The target was a DUF4065 domain-containing protein from Lactobacillaceae.

Target sequence: MSMDNFAKHIISVVHNKDQEITNLQLQKIMYFSLQYALRNNLFTQQQLHDIYDEPFLVWRYGPVVKNIYEKYKIYGSDPITENDTQSPKLNVLNSEIIKLSNEDVFDLVDKSHSEHYWKANENKIVGWRSNVAYSLGDIING

Starting minibinder sequence: QLFKKQGPGTPIDKEKNKAAIEYLKKGVKKLSKEDIEEISKYMYIDEKFNIEIYDENKLVELVMGNPSVPIEFKRGIILLFGA

The two are predicted to dock like this:
């Protein structure tokens, strides 16, 4: 299990509801659904270690997993159209993923900006990006 | 022309950025002349919303740091370049 599998799972869940999803939405849904999972103890420590193989970074528009962003950058700001596979172990998140997919993406950006960790590290952003990583503890605390 | 062309810039693919362009269309209508002059240093937008970028980093610093820039324009810039 990996952050790449998590991204693919989210895309599949949203597409199975006949909804569109963009790269910016994907990043925010990944962040907040993982935060939900951590706060509700939905995964074991070993599962979390396997999932969180690449960190969120502090970027201008909130937390972003760099390699996942780069993978879907080819779509620009338009919906991601490729089909992806659900991971059964991640199905516990499906209801939260759908809830987040119905929220305005800019409201999700604003939520991420209101969090202590993002605000404390905003000044380390040069242009759009930084290399400042979130630990799982940083994600739980917000 | 809303913006002054300064030479060739990096073009934006309109077909992959429809959502961003919709926000920019709304935002451009609300920009002051003064803000257009400042933003023109770093980007060009023609009447058909063909967009060229001269300096992405300076553009984001100017736009995001300026409270007079309409939120719709900021959101369009977010969608073009950001995550």
């Amino acid at each position: 299990m990996s952050m790449d599998n998590f991204a693919k799972h989210i895309i599949s869940v949203v597409h199975n509801k006949d909804q569109e999803i963009t790269n910016l939405q994907l990043q925010k849904i990944m962040y907040f659904s993982l935060q939900y999972a951590l706060r509700n103890n939905l995964f074991t420590q070993q599962q979390l270690h396997d999932i969180y193989d690449e960190p969120f970074l502090v970027w201008r528009y909130g937390p972003v997993v760099k390699n996942i962003y780069e993978k879907y950058k080819i779509y620009g700001s338009d919906p991601i159209t490729e089909n992806d596979t659900q991971s059964p172990k991640l199905n516990v998140l499906n209801s939260e993923i759908i809830k987040l997919s119905n929220e305005d993406v800019f409201d999700l950006v604003d939520k991420s900006h209101s969090e202590h960790y993002w605000k404390a590290n905003e000044n380390k952003i040069v242009g759009w990006r930084s290399n400042v990583a979130y630990s799982l503890g940083d994600i739980i605390n917000g | 022309q809303l913006f002054k062309k300064q030479g060739p810039g990096t073009p934006i693919d309109k077909e992959k950025n429809k959502a961003a362009i919709e926000y920019l269309k709304k935002g451009v209508k609300k920009l002051s002349k003064e803000d257009i002059e400042e933003i023109s240093k770093y980007m060009y937008i023609d009447e058909k919303f063909n967009i060229e970028i001269y300096d992405e980093n300076k553009l984001v610093e100017l736009v995001m740091g300026n409270p007079s820039v309409p939120i719709e324009f900021k959101r369009g810039i977010i969608l073009l370049f950001g995550a």

All structures and binding effects here were model predictions, and experiments might show something different.

## Mutant 1: I78R

In the starting design, the first parent, Ile78 in binder helix 4 packed against the target's Tyr61 and Phe106. Changing it to arginine gave a predicted loss. The mutant could not be placed reliably on the target, possibly because a charged group was a poor match for this aromatic patch.

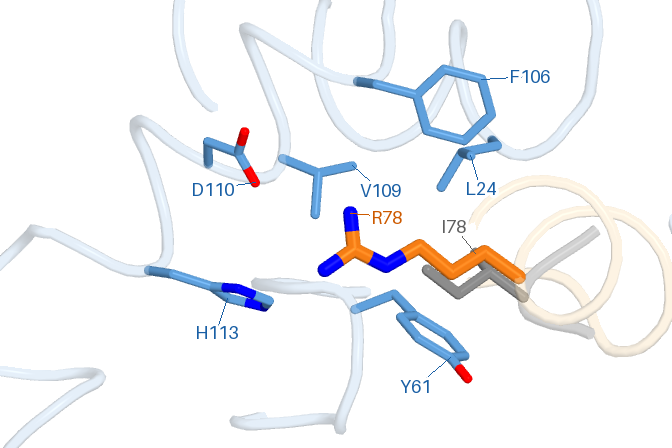
I78R, with the old side chain in gray, the new one in orange, and target Leu24, Tyr61, Phe106, Val109, Asp110 and His113 in blue. In every panel, a dashed line is a polar contact in that particular model; the description keeps to bonds found in a majority of the models.

## Mutant 2: I78L/A83L

Leucine replaced both the binder's Ile78, which lay against target Tyr61 and Phe106, and its terminal Ala83, which touched target Val64 and Tyr69. Predicted binding was weaker. No dependable binding mode emerged, and the effects of the two changes could not be separated.

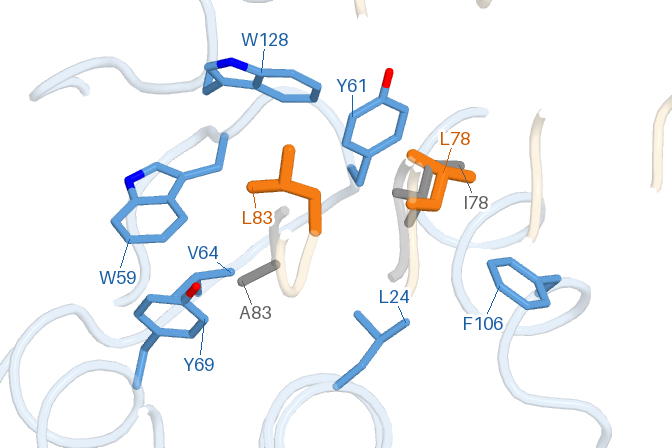
I78L/A83L with target Leu24, Trp59, Tyr61, Val64, Tyr69, Phe106 and Trp128.

## Mutant 3: I78Y

Binder Ile78, beside the rings of target Tyr61 and Phe106, became tyrosine. Predicted binding was about the same, and the parent was kept. The tyrosine retained both contacts, reached target Leu24 and hydrogen-bonded through its backbone to Tyr61, while the backbone of binder Gly82 bonded to target Tyr69. These additions may have been offset elsewhere, as binder Asn17 lost its bond to target Ser77 and binder Ala83 left target Val64.

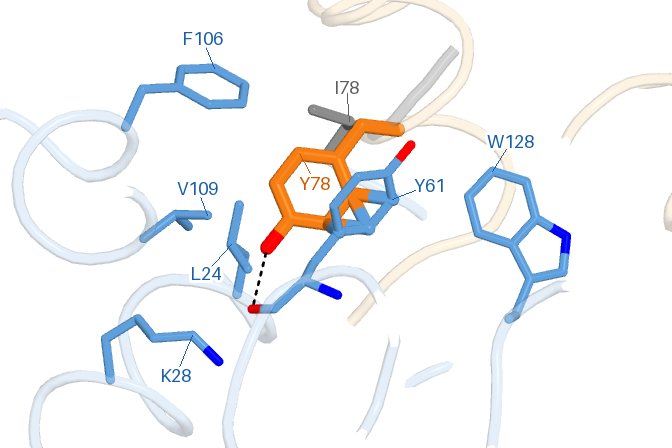
I78Y with target Leu24, Lys28, Tyr61, Phe106, Val109 and Trp128.

## Mutant 4: A83L

Made alone, A83L enlarged the binder's last residue, which had rested on target Val64 and Tyr69. The result was a predicted loss. The modelled complex was uncertain, perhaps because leucine needed more room than alanine. This change could therefore have accounted for the result of mutant 2.

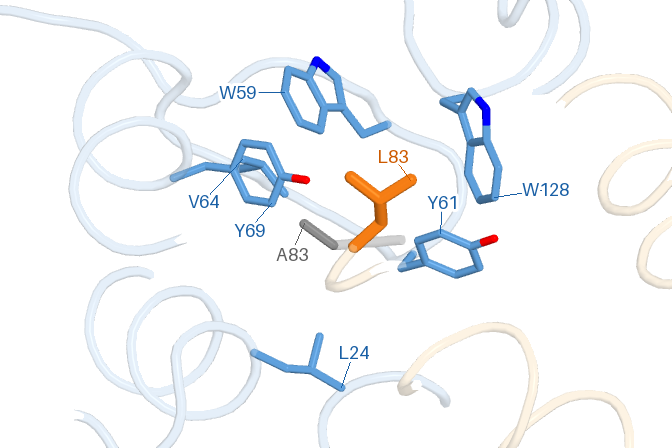
A83L with target Leu24, Trp59, Tyr61, Val64, Tyr69 and Trp128.

## Mutant 5: I78M/A83E

Methionine replaced binder Ile78 next to target Tyr61 and Phe106, and glutamate replaced binder Ala83 next to target Val64 and Tyr69. The pair weakened predicted binding. Without a trustworthy structure, neither change could be singled out, although a larger, charged residue may have suited the alanine's site poorly.

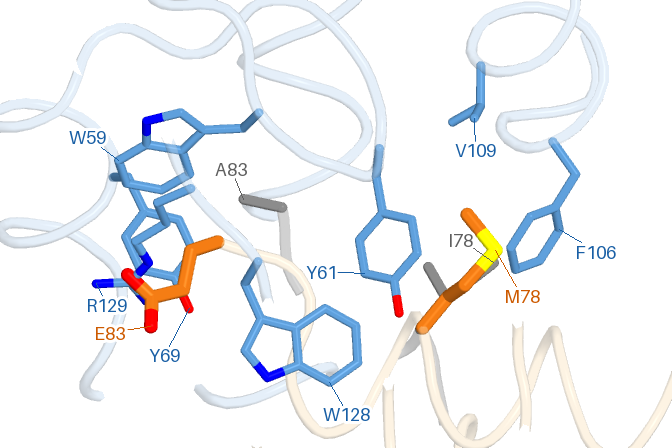
I78M/A83E laid onto the parent's pose, with target Trp59, Tyr61, Tyr69, Phe106, Val109, Trp128 and Arg129.

## Mutant 6: A20N/I78M

Ala20 in binder helix 1, which only grazed target Ser77, became asparagine, while binder Ile78, on target Tyr61 and Phe106, became methionine. Binding was predicted to be weaker. The binder's position was too uncertain for contacts to show which change was responsible.

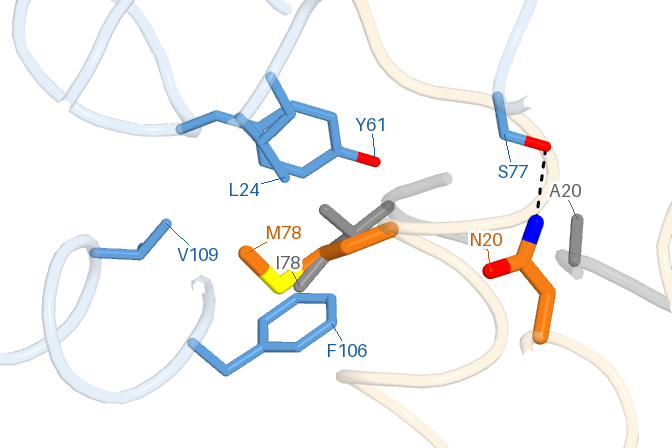
A20N/I78M with target Leu24, Tyr61, Ser77, Phe106 and Val109.

## Mutant 7: I78H

Histidine took the place of binder Ile78 against target Tyr61 and Phe106. A predicted loss followed, with no well-defined complex. Since tyrosine had been tolerated, the likelier problem was histidine's smaller, more polar ring rather than aromaticity itself.

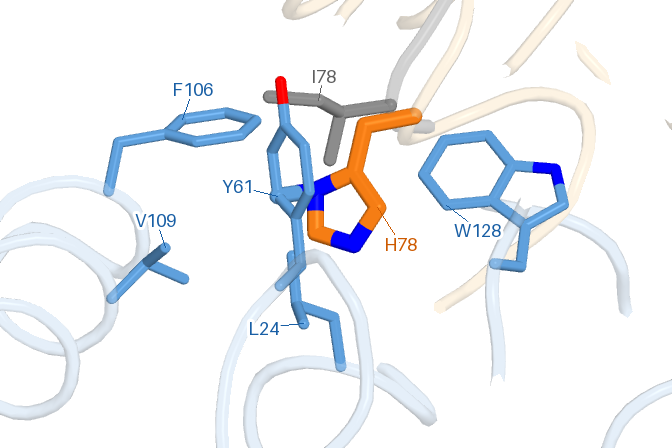
I78H with target Leu24, Tyr61, Phe106, Val109 and Trp128.

## Mutant 8: I77Y

Ile77 in binder helix 4 made only glancing contact with target Tyr61. With tyrosine there, predicted binding was weaker, and the starting design remained the parent. There was no reliable arrangement to inspect, but the bulky ring may have disturbed how helix 4 was seated.

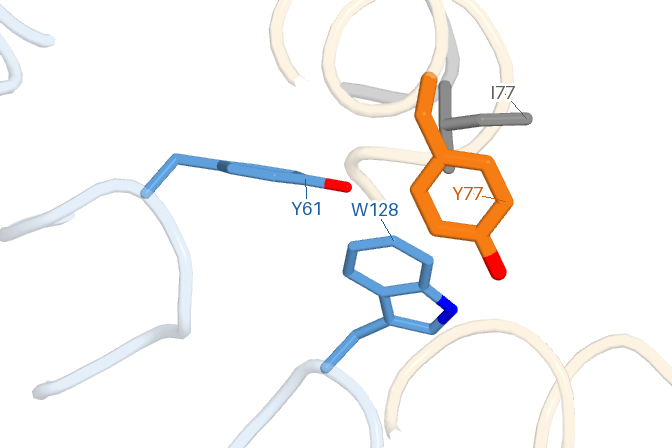
I77Y with target Tyr61 and Trp128.

## Mutant 9: P8K/E15L

Both changes lay in the binder's opening loop, where Pro8 had no persistent target contact and Glu15 brushed target Asp78. Together they gave a predicted gain, and this mutant became the parent. The contacts did not explain it, since Lys8 found no stable partner and Leu15 stayed at the fringe of Asp78. Removing a negative charge near the aspartate might have helped, but neither change was tested alone.

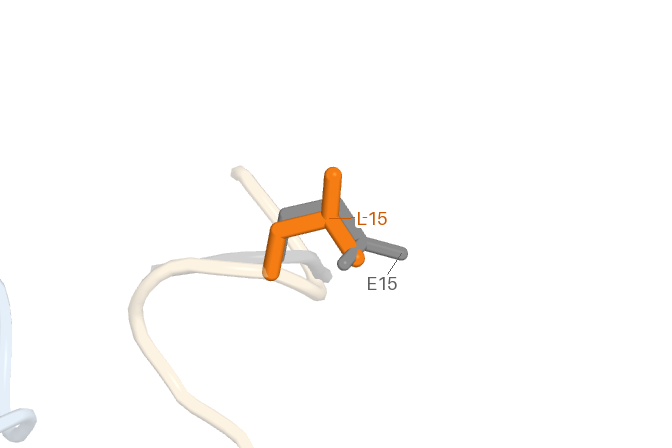
E15L, with no target residue close enough to be drawn.

## Mutant 10: L15F/G82I

Binder Leu15, marginally in touch with target Asp78, became phenylalanine, and Gly82 in helix 4, just reaching target Leu24 and Tyr69, became isoleucine. Predicted binding was weaker than the parent's. Phe15 remained peripheral, whereas Ile82 packed against target Leu24, Tyr61 and Tyr69 and bonded to Tyr69 through its backbone. Binder Val60, Met64 and Ile77 also gained contacts. However, binder Lys16 lost hydrogen bonds to the target backbone at Ile74 and Asp78, as did Asn17 at Ser77, suggesting that the added packing came at the loop's expense.

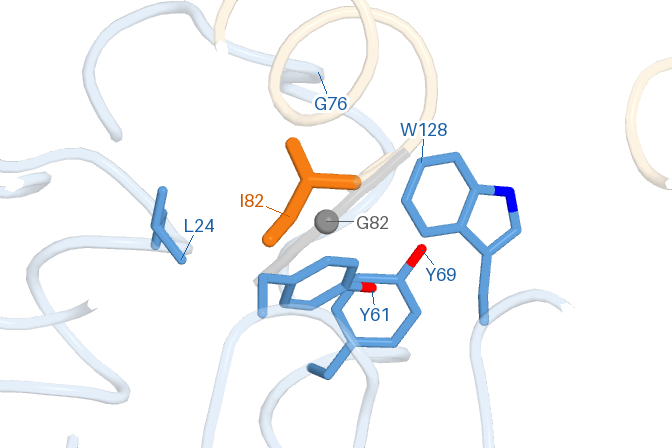
G82I with target Leu24, Tyr61, Tyr69, Gly76 and Trp128.

## Mutant 11: I78M

Binder Ile78, still on target Tyr61 and Phe106, was changed to methionine in the parent carrying P8K/E15L. The predicted gain was large, and the change was carried forward. Met78 kept both aromatic partners and extended to target Leu24 and Val109. In helix 3, binder Val60 gained packing with target Arg60 and Tyr61, and binder Met64 with Arg60.

A flexible, unbranched, nonpolar chain probably filled this patch better than isoleucine. The predicted losses in mutants 5 and 6 may thus have come from A83E and A20N, or from the absence of P8K/E15L.

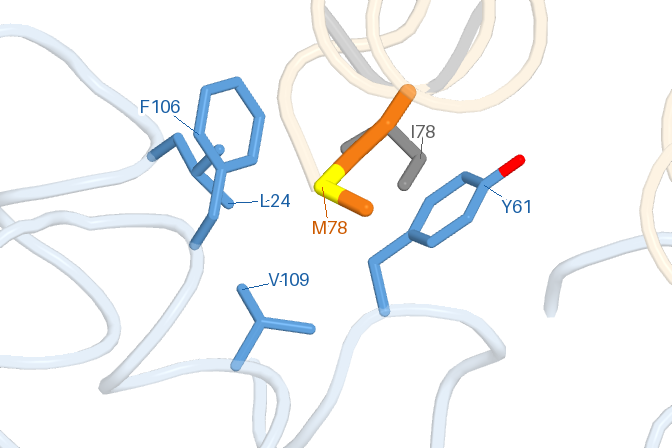
I78M with target Leu24, Tyr61, Phe106 and Val109.

## Mutant 12: M64E

Met64 in binder helix 3 lay against target Arg60 and Tyr61. Glutamate in its place made predicted binding stronger, giving a new parent. Glu64 preserved both packing contacts and added a hydrogen bond to Tyr61. That bond, and perhaps attraction to the positively charged Arg60, offered a likely explanation.

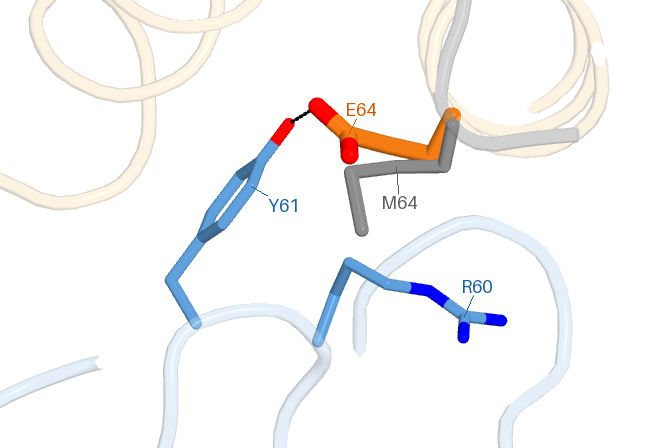
M64E with target Arg60 and Tyr61.

## Mutant 13: E56D

Glu56 in binder helix 3, hydrogen-bonded to target Trp128, was shortened to aspartate. Predicted binding was essentially unchanged, so the parent stayed. Asp56 made the same bond, and the backbone of binder Asn17 gained one to target Asp78. Either length of acidic side chain seemed adequate to reach the tryptophan.

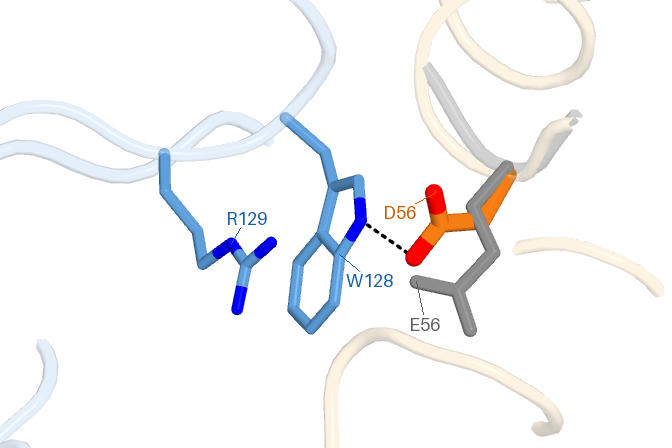
E56D with target Trp128 and Arg129.

## Mutant 14: G82L

Leucine was introduced at binder Gly82, which had only skimmed target Leu24 and Tyr69. This brought a predicted loss, even though Leu82 packed against target Leu24, Trp59, Tyr61, Val64 and Tyr69, and binder Ala83 reached target Gly76. The contacts alone did not account for it. Taken with mutant 10, it suggested that bulk here might strain the fit of helix 4.

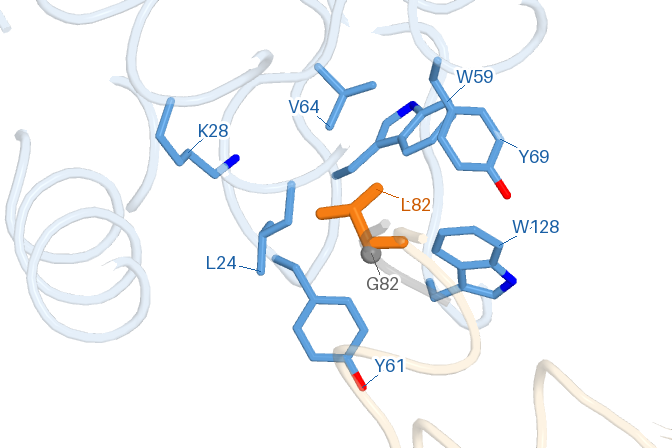
G82L with target Leu24, Lys28, Trp59, Tyr61, Val64, Tyr69 and Trp128.

## Mutant 15: K18Y/F81M

Tyrosine replaced Lys18 in binder helix 1, whose backbone bonded to target Asp78. Methionine replaced Phe81 in helix 4, which leaned on target Trp128 and bonded through its backbone to target Tyr69. The pair was neutral for predicted binding and was not kept. Those interactions all survived, as might be expected for the backbone bonds. Met81 also touched target Tyr61, binder Gly82 formed a backbone bond with target Leu24, and binder Ala83 met target Val64, all without evident benefit.

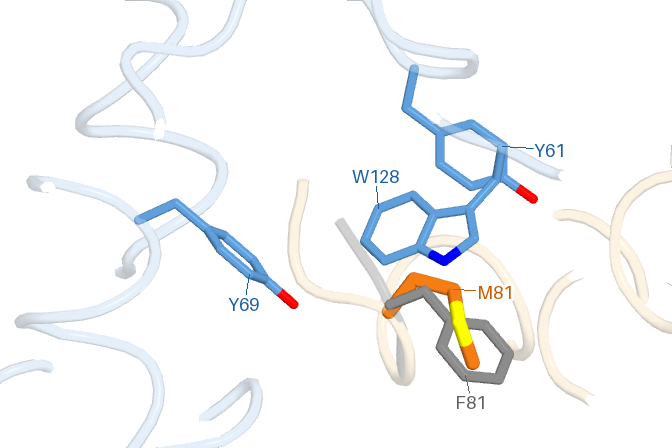
F81M with target Tyr61, Tyr69 and Trp128.

## Mutant 16: F81L/A83Q

Binder Phe81, the partner of target Tyr69 and Trp128, became leucine, and Ala83, by now only lightly touching target Leu24 and Tyr69, became glutamine. Predicted binding weakened. Leu81 kept the phenylalanine's contacts, but Gln83 settled against target Tyr61 and Trp128, and binder Val60 lost its packing with Tyr61. The larger terminal residue may have competed with helix 3, though its effect was not isolated.

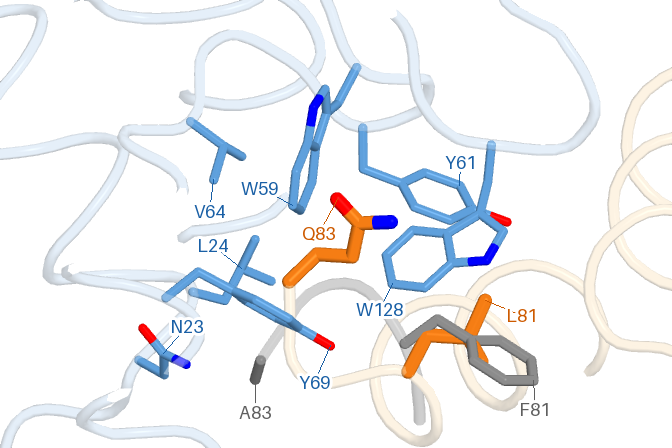
F81L/A83Q with target Asn23, Leu24, Trp59, Tyr61, Val64, Tyr69 and Trp128.

## Mutant 17: K16R/A19T

Arginine replaced the binder's loop residue Lys16, which bonded to the target backbone at Ile74, Ser77 and Asp78. Threonine replaced Ala19 in helix 1, at the edge of target Ser77 and Asp78. There was no clear predicted gain or loss, and the parent was retained. Arg16 kept the bonds and added packing with target Tyr75, while Thr19 bonded to Asp78 through both backbone and side chain. The new polar contacts may have done little more than replace bonds to water.

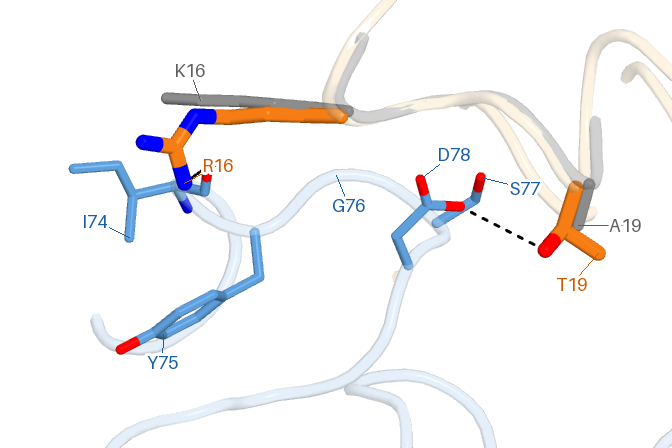
K16R/A19T with target Ile74, Tyr75, Gly76, Ser77 and Asp78.

## Mutant 18: L15R

Leu15 in the binder's loop, scarcely in contact with target Asp78, became arginine. Predicted binding held level, and the change was not adopted. Arg15 stayed just as peripheral, although the backbone of binder Asn17 gained a bond to Asp78. The opposite charges apparently did not come close enough for a stable salt bridge.

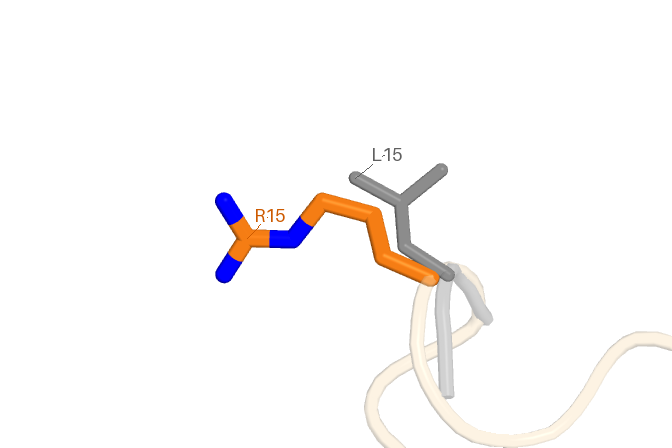
L15R, with no target residue near enough to be shown.

## Final design

The best design was mutant 12, which carried P8K/E15L/M64E/I78M. Its predicted binding was far stronger than that of the starting design, and its interface was modelled with confidence.

Final sequence: QLFKKQGKGTPIDKLKNKAAIEYLKKGVKKLSKEDIEEISKYMYIDEKFNIEIYDENKLVELVEGNPSVPIEFKRGIMLLFGA

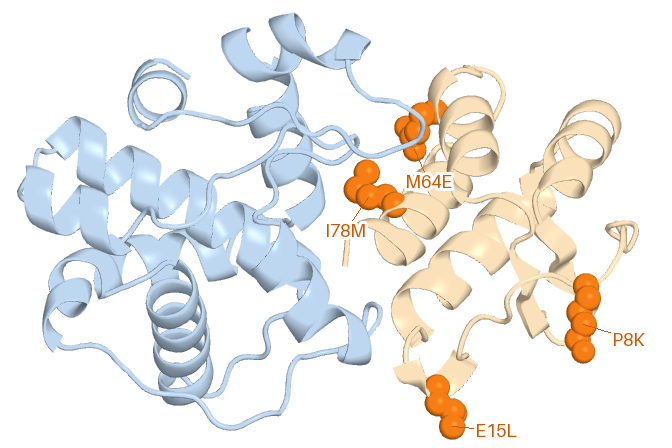
The whole final complex, with the target in pale blue, the binder in pale orange and the side chains that differ from the start as orange spheres.

## What the predictions favored

The predictions favored a flexible, nonpolar side chain at binder position 78, where methionine spanned target Leu24, Tyr61, Phe106 and Val109. Binder Tyr23, Arg75 and Leu79 also packed around Phe106. At binder position 81, a large hydrophobic residue lay against target Trp128, with phenylalanine retained and methionine apparently tolerated.

In helix 3, they favored glutamate at binder position 64, beside target Arg60 and Tyr61, and accepted either acidic residue at 56 for the bond to target Trp128. Binder Val60 supplied nonpolar packing against these target residues, while binder Asn57 and Glu61 met target Gly127. Binder residues 16 to 18 held target Ile74, Ser77 and Asp78 largely through backbone hydrogen bonds, so their placement seemed to matter more than the exact side chains at 16 and 18.

The predictions disfavored arginine or histidine at binder position 78, tyrosine at 77, and every mutant that enlarged Gly82 or Ala83. Small residues were preferred at that end of the binder, even when larger ones touched more of the target.